User: The target is a group II intron maturase-specific domain-containing protein from Cyclobacteriaceae: MGGSFLQFDCKMSRKSKVRINGELRKLNFHNKSQRGIQDLATLLNPKIRGWVQYYGKISRRSLKPVFYYLHHRLIRWILNKYKSFKGSKVKAVKWLRQVTVSYPNLFYHWELGYKLV
The starting binder is a nanobody: QVQLVESGGGSVQAGGSLRLSCAASGYTSSNTIYAWFRQAPGKGDERVAVILTGVGSTNYADSVKGRFTISQDNAKNTVYLQMNSLKPEDTALYYCASGEELKPVFDYDNWGQGTQVTVSS

Folding the sequences together gives this model.
Amino acid sequence: MGGSFLQFDCKMSRKSKVRINGELRKLNFHNKSQRGIQDLATLLNPKIRGWVQYYGKISRRSLKPVFYYLHHRLIRWILNKYKSFKGSKVKAVKWLRQVTVSYPNLFYHWELGYKLV
Amino acid sequence: QVQLVESGGGSVQAGGSLRLSCAASGYTSSNTIYAWFRQAPGKGDERVAVILTGVGSTNYADSVKGRFTISQDNAKNTVYLQMNSLKPEDTALYYCASGEELKPVFDYDNWGQGTQVTVSS
Repeated sequence: MGGSFLQFDCKMSRKSKVRINGELRKLNFHNKSQRGIQDLATLLNPKIRGWVQYYGKISRRSLKPVFYYLHHRLIRWILNKYKSFKGSKVKAVKWLRQVTVSYPNLFYHWELGYKLV
Repeated sequence: QVQLVESGGGSVQAGGSLRLSCAASGYTSSNTIYAWFRQAPGKGDERVAVILTGVGSTNYADSVKGRFTISQDNAKNTVYLQMNSLKPEDTALYYCASGEELKPVFDYDNWGQGTQVTVSS
């Protein structure tokens, strides 16, 4: 039971939350440090589009915890890839925020307003 | 390592079109990021267009959205900026920049010297 799972709002079923986390685990992108962030976006964007399409008929706000969890996994990947951050989540979050501002359509959900808080 | 050379600048009347080219020499990858910047007299630099070649997405400044189009020809290592419906306020030095990938030092690795665009009313 992951902590991010407990933050999903009540409109998204527990089964749906488990399935999304399973899909993210199958991608195993936190161990793909040789990939660039664009490669990661190419891998994830089809999944993100499917989630938006599938759950958008229920509630667009219910996707907010999903993308919050995705962003935490992105931070883990960033820290694995860029040792210059020396494990600092603060530096990694700052950098990812700069990416969302400079490249707002890198990940599909960023265009829809699900940006890093 | 990578050298960027712009061409296609010149003078045009308002409402006209120009196509700028940015030829890249040296090694590039499928994840290269290209951007066009401009510097108008008395103003700071503005990024007018960017292409993320890995994901294939583009983004534009609000001031040029709908009028400018960035594209690339991978076979020629060349990036283009098609500029339509030009206005006098588009007058600027236009230059391109490239980076191989988004990195913790958030900057472009290579910069061109630029090509002048002048739009008369």
Where do they meet?

Model: With each chain numbered sequentially, the nanobody's CDR1 and CDR2 meet the target helix around Gln38, CDR2 also follows the target's Tyr103 to Leu106 loop, and CDR3 reaches target Ile37, Tyr82 and Phe85. All structures and binding outcomes here are computed predictions, not measurements. Each variant is compared with the parent, the best design so far.

User: What does I33L+K103L do? Binder Ile33 grazes target Gln38 and Tyr103, and binder Lys103 grazes target Tyr82 and Trp95.

Model: The variant ranks far worse and has no reliable pose. Such light contacts don't explain the loss.

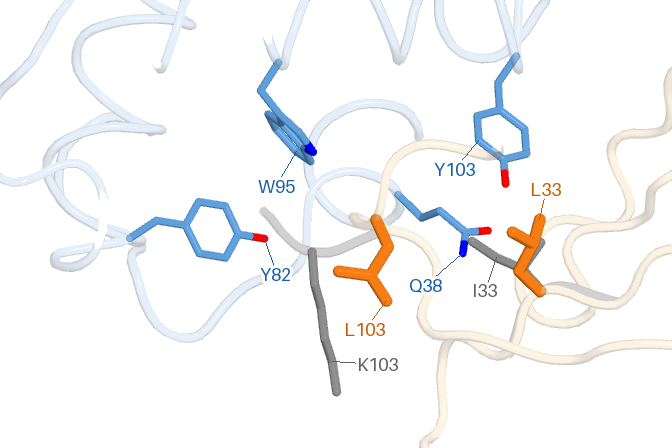
K103L and I33L, laid onto the parent's pose near target Gln38, Tyr82, Trp95 and Tyr103, with old side chains gray, new ones orange and target residues blue. In every panel, a dashed line is a polar contact in that particular model; some don't hold up in repeat predictions, and the text doesn't count them.

User: And L102G+Y108H? Binder Leu102 rests against target Ile37 and Tyr103, its backbone hydrogen-bonding to Tyr82. Binder Tyr108 hydrogen-bonds to target Tyr103.

Model: Predicted affinity falls sharply, and the placement is uncertain. Glycine removes a hydrophobic side chain, and histidine may not reach as far as tyrosine.

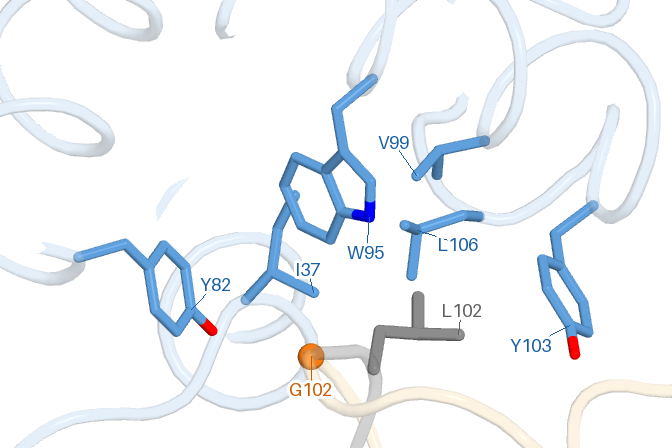
L102G, laid onto the parent's pose among target Ile37, Tyr82 and Tyr103.

User: What about N59T+E101D? Binder Asn59 lies against target Pro104, and binder Glu101 against target Gly36.

Model: This ranks better and becomes the parent. Thr59 only brushes the target loop, while Asp101 hydrogen-bonds to target Gln38 and the backbone of Ile37 and Gln38. The shorter carboxylate may sit better at the start of that helix, though neither substitution is tested alone.

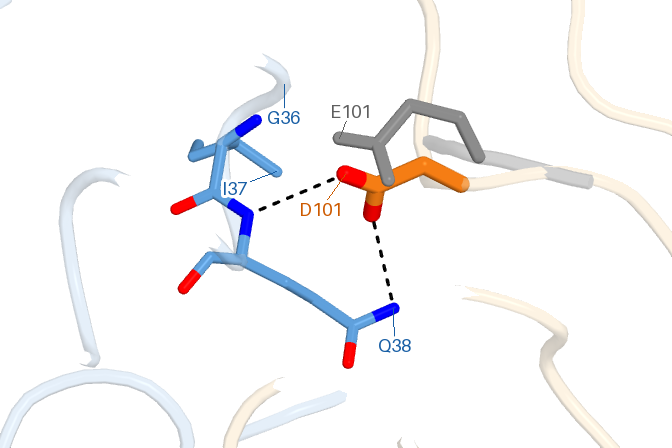
E101D beside target Gly36, Ile37 and Gln38.

User: How does L52F+L102E fare? Binder Leu52 touches target Gln38, Tyr103 and Leu106, and binder Leu102 touches target Ile37 and Tyr103.

Model: It is expected to be a much weaker binder, with no dependable pose. Burying a charge among hydrophobic residues is probably costly, and Phe52 may crowd its neighbors.

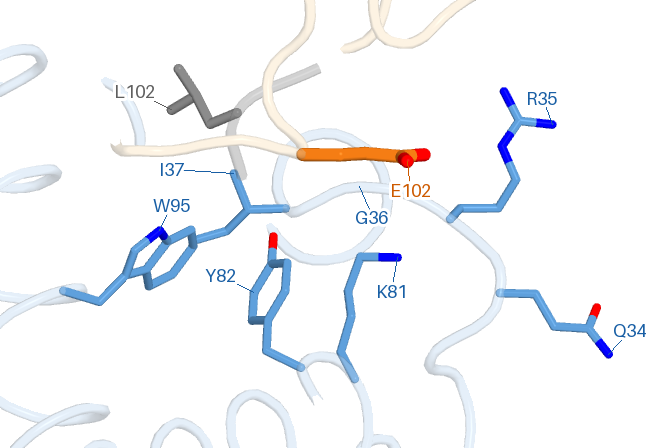
L102E near target Ile37, Tyr82 and Trp95.

User: Consider G99M+F106M. Binder Gly99 has no lasting contact, and binder Phe106 skims target Tyr103.

Model: Predicted affinity rises, so both are carried forward. Met99 grazes target Tyr103, and Met106 settles against target Trp95, Gln98, Val99 and Tyr103. A flexible side chain may follow this largely hydrophobic surface better than a rigid ring.

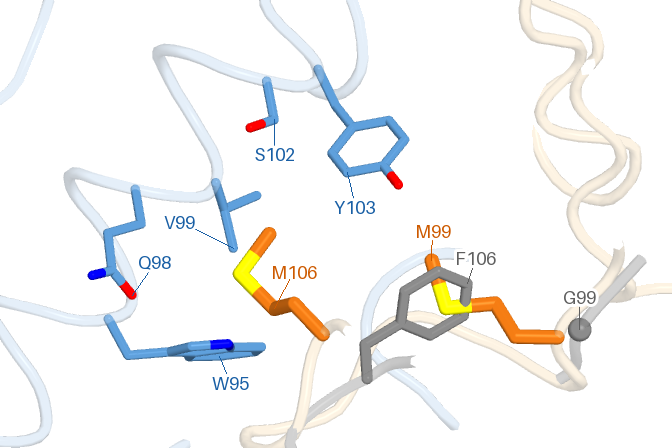
F106M and G99M with target Trp95, Gln98, Val99 and Tyr103.

User: What happens with N31Q+L102F? Binder Asn31 hydrogen-bonds to target Gln38 and Asp39. Binder Leu102 now contacts target Ile37, Val99 and Tyr103.

Model: The variant is predicted to bind more tightly and is the new parent. Gln31 keeps the hydrogen bonds. Phe102 retains leucine's contacts and adds target Gln38, Trp95 and Leu106, suggesting that it fills the pocket more completely. CDR2 also gains contacts with target Asn105, so the credit may be shared.

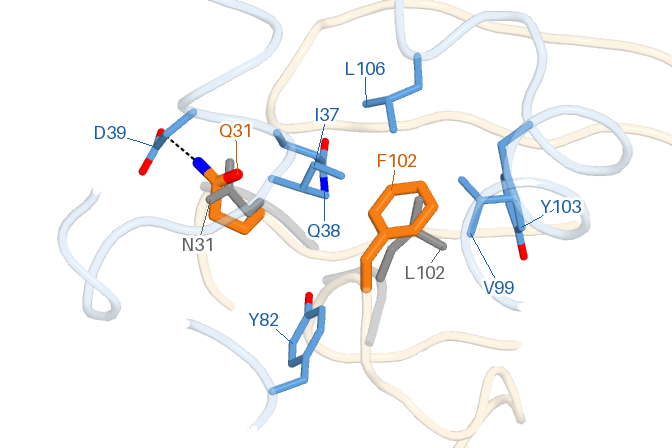
L102F and N31Q with target Ile37, Gln38, Asp39, Val99 and Tyr103.

User: And T58L+P104Y? Binder Thr58 makes a backbone hydrogen bond to target Asn105. Binder Pro104 nestles against target Tyr82 and Phe85.

Model: The pair is expected to hurt badly. Leu58 keeps the backbone bond, while Tyr104 trades target Tyr82 for Ser84, and CDR2 loses some hold on target Asn105. Proline's rigidity may help shape CDR3.

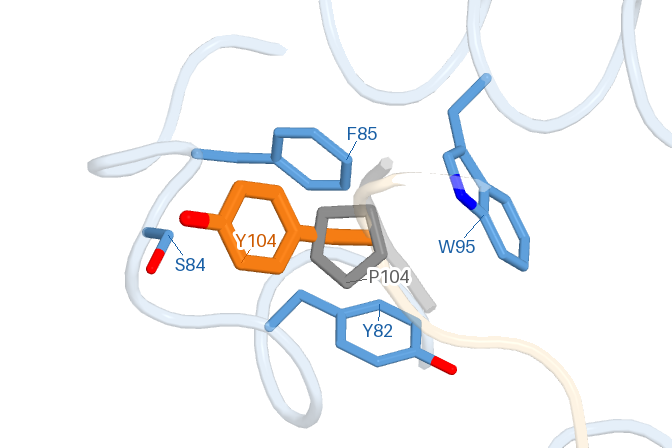
P104Y with target Tyr82, Ser84 and Phe85.

User: What of T58R+M106F? Binder Thr58 has that same backbone bond, and binder Met106 now leans on target Trp95 and Tyr103.

Model: It ranks worse. Arg58 preserves the bond, but Phe106 leaves target Trp95 for Gln98, Val99 and Ser102, staying on Tyr103. That fits a preference for methionine, although arginine could contribute.

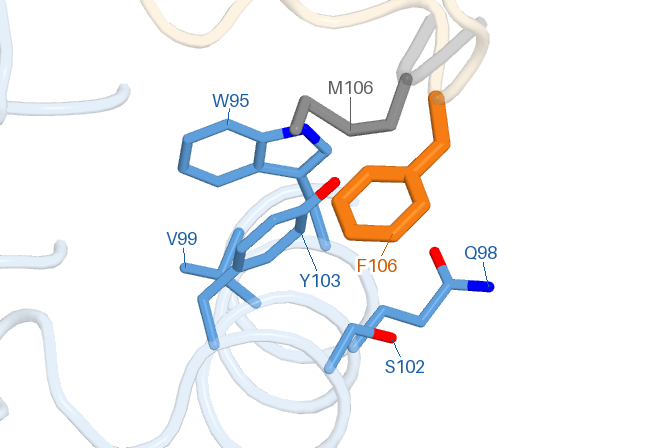
M106F with target Trp95, Gln98, Val99, Ser102 and Tyr103.

User: How about S57G+Y108I? Binder Ser57 hydrogen-bonds to target Asn105 through both side chain and backbone, and binder Tyr108 to target Tyr103.

Model: Binding is predicted to be much weaker, and no clear pose emerges. Each substitution removes a hydroxyl, probably costing hydrogen bonds to the target loop.

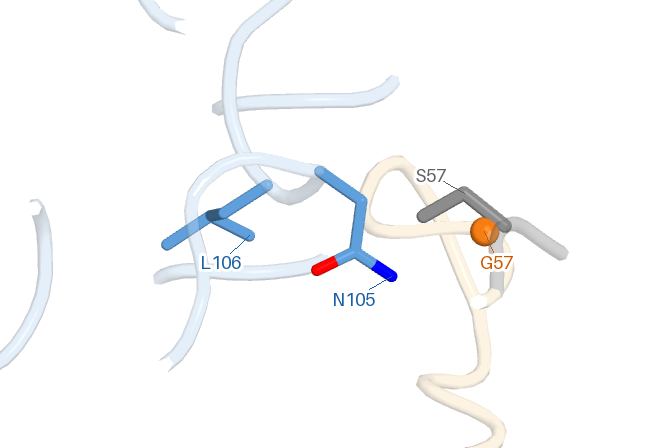
S57G, laid onto the parent's pose beside target Asn105 and Leu106.

User: What does G54W+D101P do? Binder Gly54, through its backbone, and binder Asp101 both hydrogen-bond to target Gln38.

Model: Predicted affinity drops steeply. Trp54 and Pro101 merely press against target Gln38, and binder Gln31 loses its backbone bond to it. Nonpolar contact seems a poor replacement for hydrogen bonds to this amide.

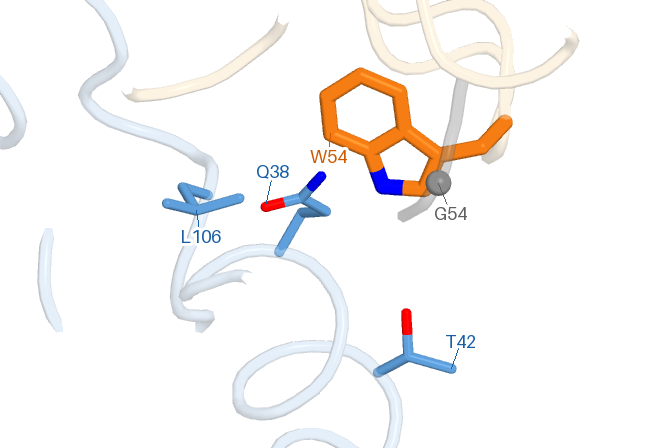
G54W near target Gln38, Thr42 and Leu106.

User: And M99I+F102T? Binder Met99 grazes target Tyr103, while binder Phe102 occupies the pocket lined by target Ile37, Trp95, Val99 and Tyr103.

Model: This is expected to be a weaker binder. Ile99 makes no persistent contact, and Thr102 only brushes target Arg35, Gly36, Lys81 and Tyr82. Threonine is probably too small and polar for the pocket.

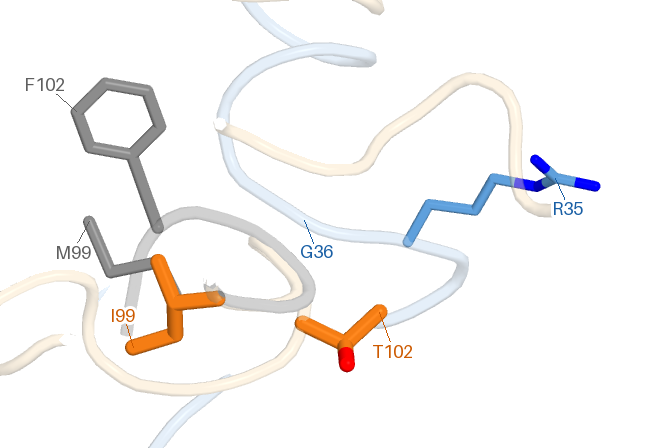
F102T and M99I near target Arg35 and Gly36, with the parent laid onto the variant's pose.

User: What about Q31Y+D101S? Binder Gln31 hydrogen-bonds to target Gln38 and Asp39, and binder Asp101 to target Gln38.

Model: The variant ranks far worse. Tyr31 maintains its bonds and also rests on target Asp39, but Ser101 loses touch with the target. The missing carboxylate is a plausible cause, though CDR2 also loses contacts with target Asn105.

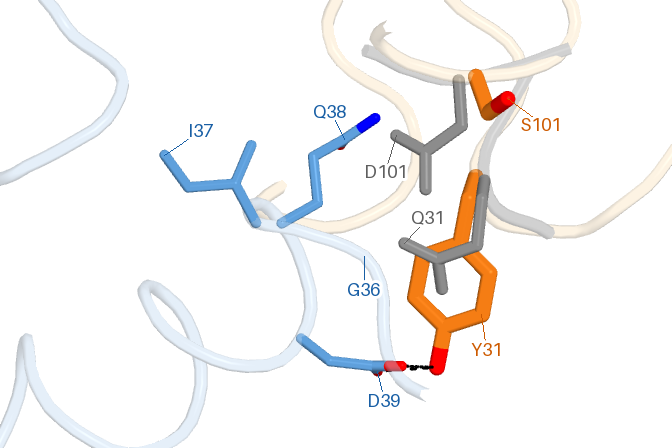
Q31Y and D101S with target Gly36, Ile37, Gln38 and Asp39.

User: How does G54D+D101N compare? Again, both old residues hydrogen-bond to target Gln38.

Model: It is predicted to bind far more weakly, without a trustworthy pose. Asparagine keeps aspartate's size but not its charge, which may matter. Alternatively, position 54 may need glycine's backbone freedom.

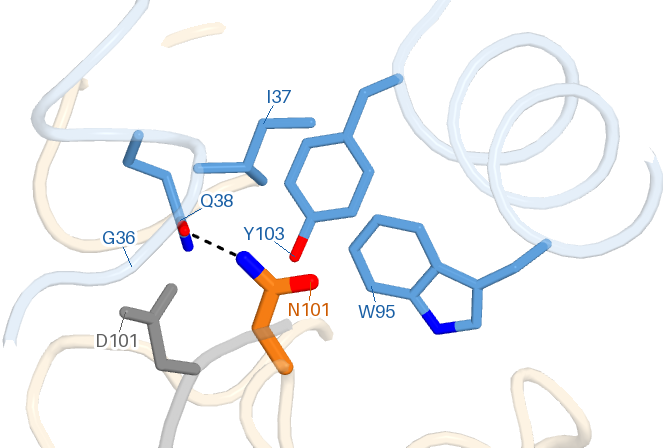
D101N near target Gly36, Ile37 and Gln38.

User: Consider L52Q+V55L. Binder Leu52 now contacts target Tyr103, Asn105 and Leu106. Binder Val55 sits against target Gln38 and hydrogen-bonds to it through the backbone.

Model: Expect this to hurt predicted binding severely, and the pose is unresolved. Glutamine brings polarity to a mostly hydrophobic contact, and leucine may fit valine's space poorly.

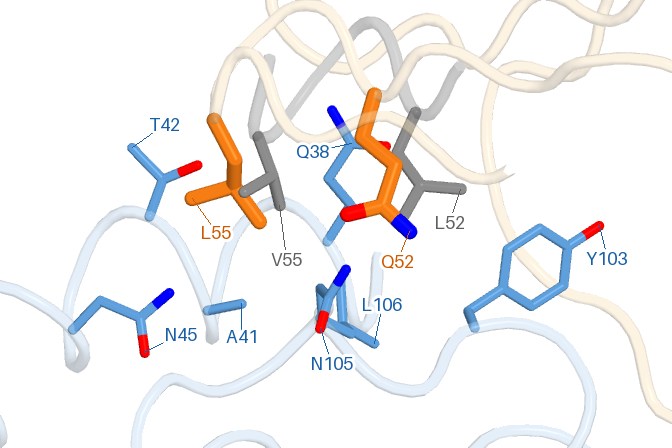
V55L and L52Q with target Gln38, Ala41, Tyr103 and Leu106.

User: And V50A+F102Y? Binder Val50 rests on target Tyr103, and binder Phe102 fills the pocket.

Model: Predicted affinity falls a long way. Ala50 hardly reaches target Tyr103, and Tyr102 keeps only the backbone bond to target Tyr82. The pocket may not accommodate a hydroxyl, although shrinking Val50 could also loosen the fit.

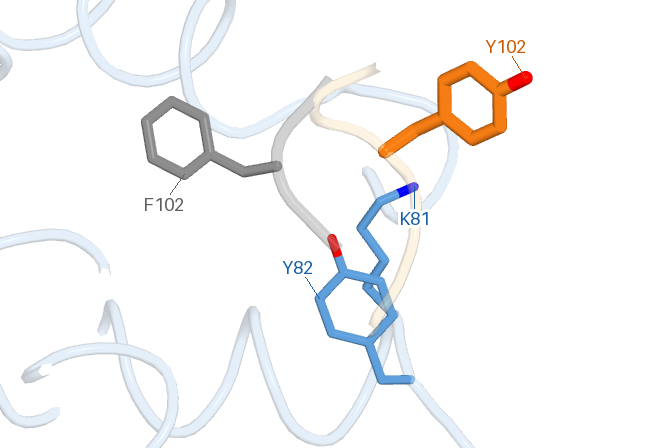
F102Y near target Lys81 and Tyr82, with the parent laid onto the variant's pose.

User: What happens with V55Q+T58S? Binder Val55 contacts target Gln38, and binder Thr58's backbone bonds to target Asn105.

Model: It ranks much worse. Ser58 keeps its bond. Gln55 hydrogen-bonds to target Thr42 and the Gln38 backbone and touches Ala41 and Leu106, but binder Ser57 loses bonds to target Asn105. The new contacts may come at the price of shifting CDR2.

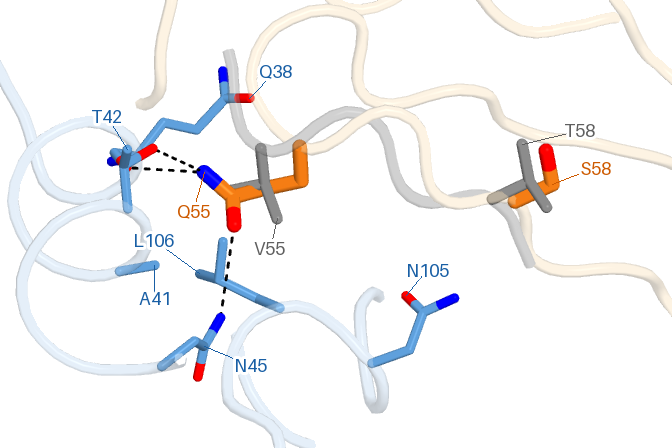
V55Q and T58S with target Gln38, Ala41, Thr42 and Asn105.

User: What of S57L+D101P? Binder Ser57 hydrogen-bonds to target Asn105, and binder Asp101 to target Gln38.

Model: A far weaker binder is expected, with no settled placement. Neither new side chain can hydrogen-bond, which likely weakens both polar attachments.

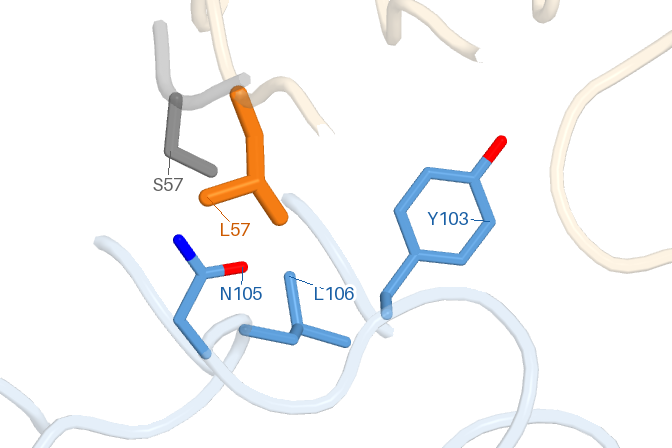
S57L beside target Tyr103, Asn105 and Leu106.

User: How about V55T+Y108N? Binder Val55 lies against target Gln38, and binder Tyr108 bonds to target Tyr103.

Model: This ranks far worse, and its pose is uncertain. Threonine matches valine's shape but adds polarity, while asparagine is probably too short to replace tyrosine.

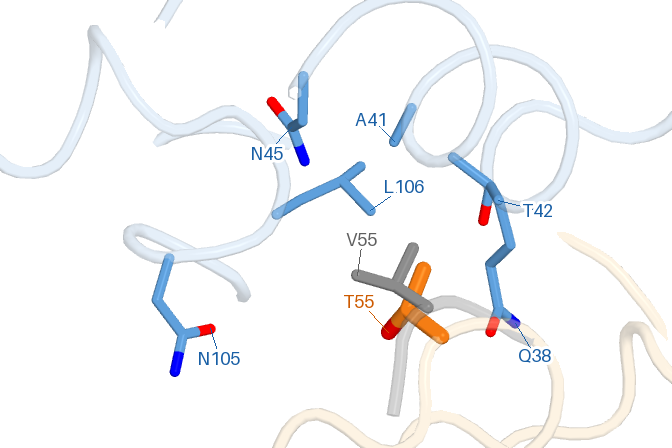
V55T near target Gln38, Ala41 and Thr42.

User: And L52I+F102L? Binder Leu52 touches target Tyr103, Asn105 and Leu106, and binder Phe102 spans the pocket.

Model: Predicted binding is much weaker. Ile52 contacts target Gln38 and Tyr103, while Leu102 holds target Ile37 and Tyr103 but loses Trp95, Val99 and Leu106. Binder Gly54 and Val55 also lose their bonds to target Gln38. An underfilled pocket and altered branching at position 52 could both contribute.

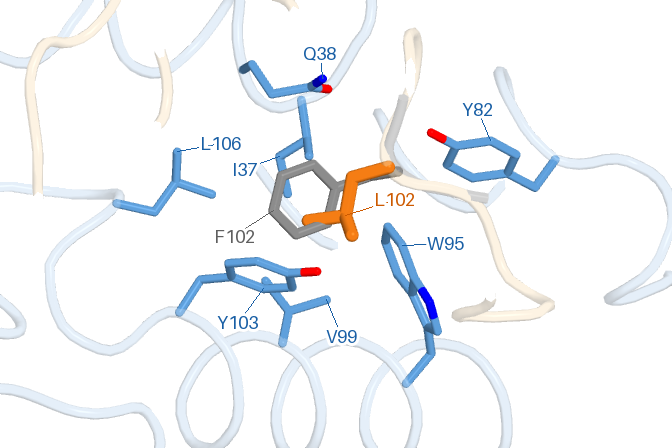
F102L among target Ile37, Trp95, Val99, Tyr103 and Leu106.

User: Which design is best overall?

Model: The one carrying N31Q+N59T+G99M+E101D+L102F+F106M, which ranks far better than the start and has a confidently predicted interface: QVQLVESGGGSVQAGGSLRLSCAASGYTSSQTIYAWFRQAPGKGDERVAVILTGVGSTTYADSVKGRFTISQDNAKNTVYLQMNSLKPEDTALYYCASMEDFKPVMDYDNWGQGTQVTVSS

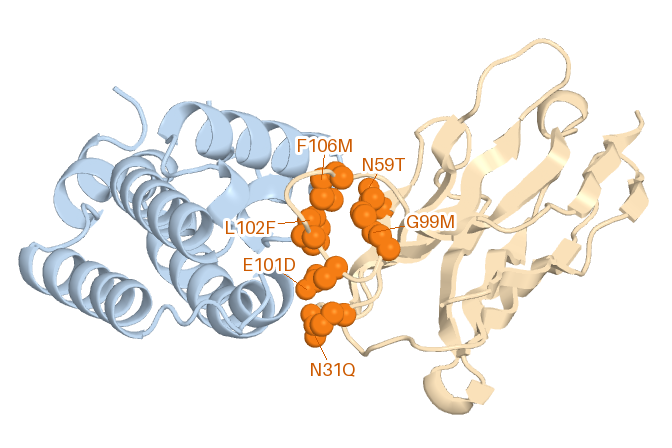
The final complex, with the target pale blue, the binder pale orange and side chains that differ from the start as orange spheres.

User: What does this target want from a binder?

Model: The predictions favor hydrophobic packing flanked by hydrogen bonds, though paired substitutions leave each preference an inference. Binder position 102 does best with phenylalanine, in the pocket formed by target Ile37, Trp95, Val99, Tyr103 and Leu106. Flexible Met106 and compact Val50 and Leu52 surround target Tyr103, while binder Tyr108 hydrogen-bonds to it. Binder Pro104 suits target Tyr82 and Phe85.

Target Gln38 favors hydrogen bonds from binder Asp101 and the backbones of Gln31, Gly54 and Val55. Target Asn105 favors a small hydroxyl at binder position 57 and the backbone at 58.

The predictions disfavor small, polar or charged residues at binder position 102, losing the carboxylate at 101, shortening Tyr108, and replacing Leu52, Gly54, Val55 or Ser57, even where the change adds contacts.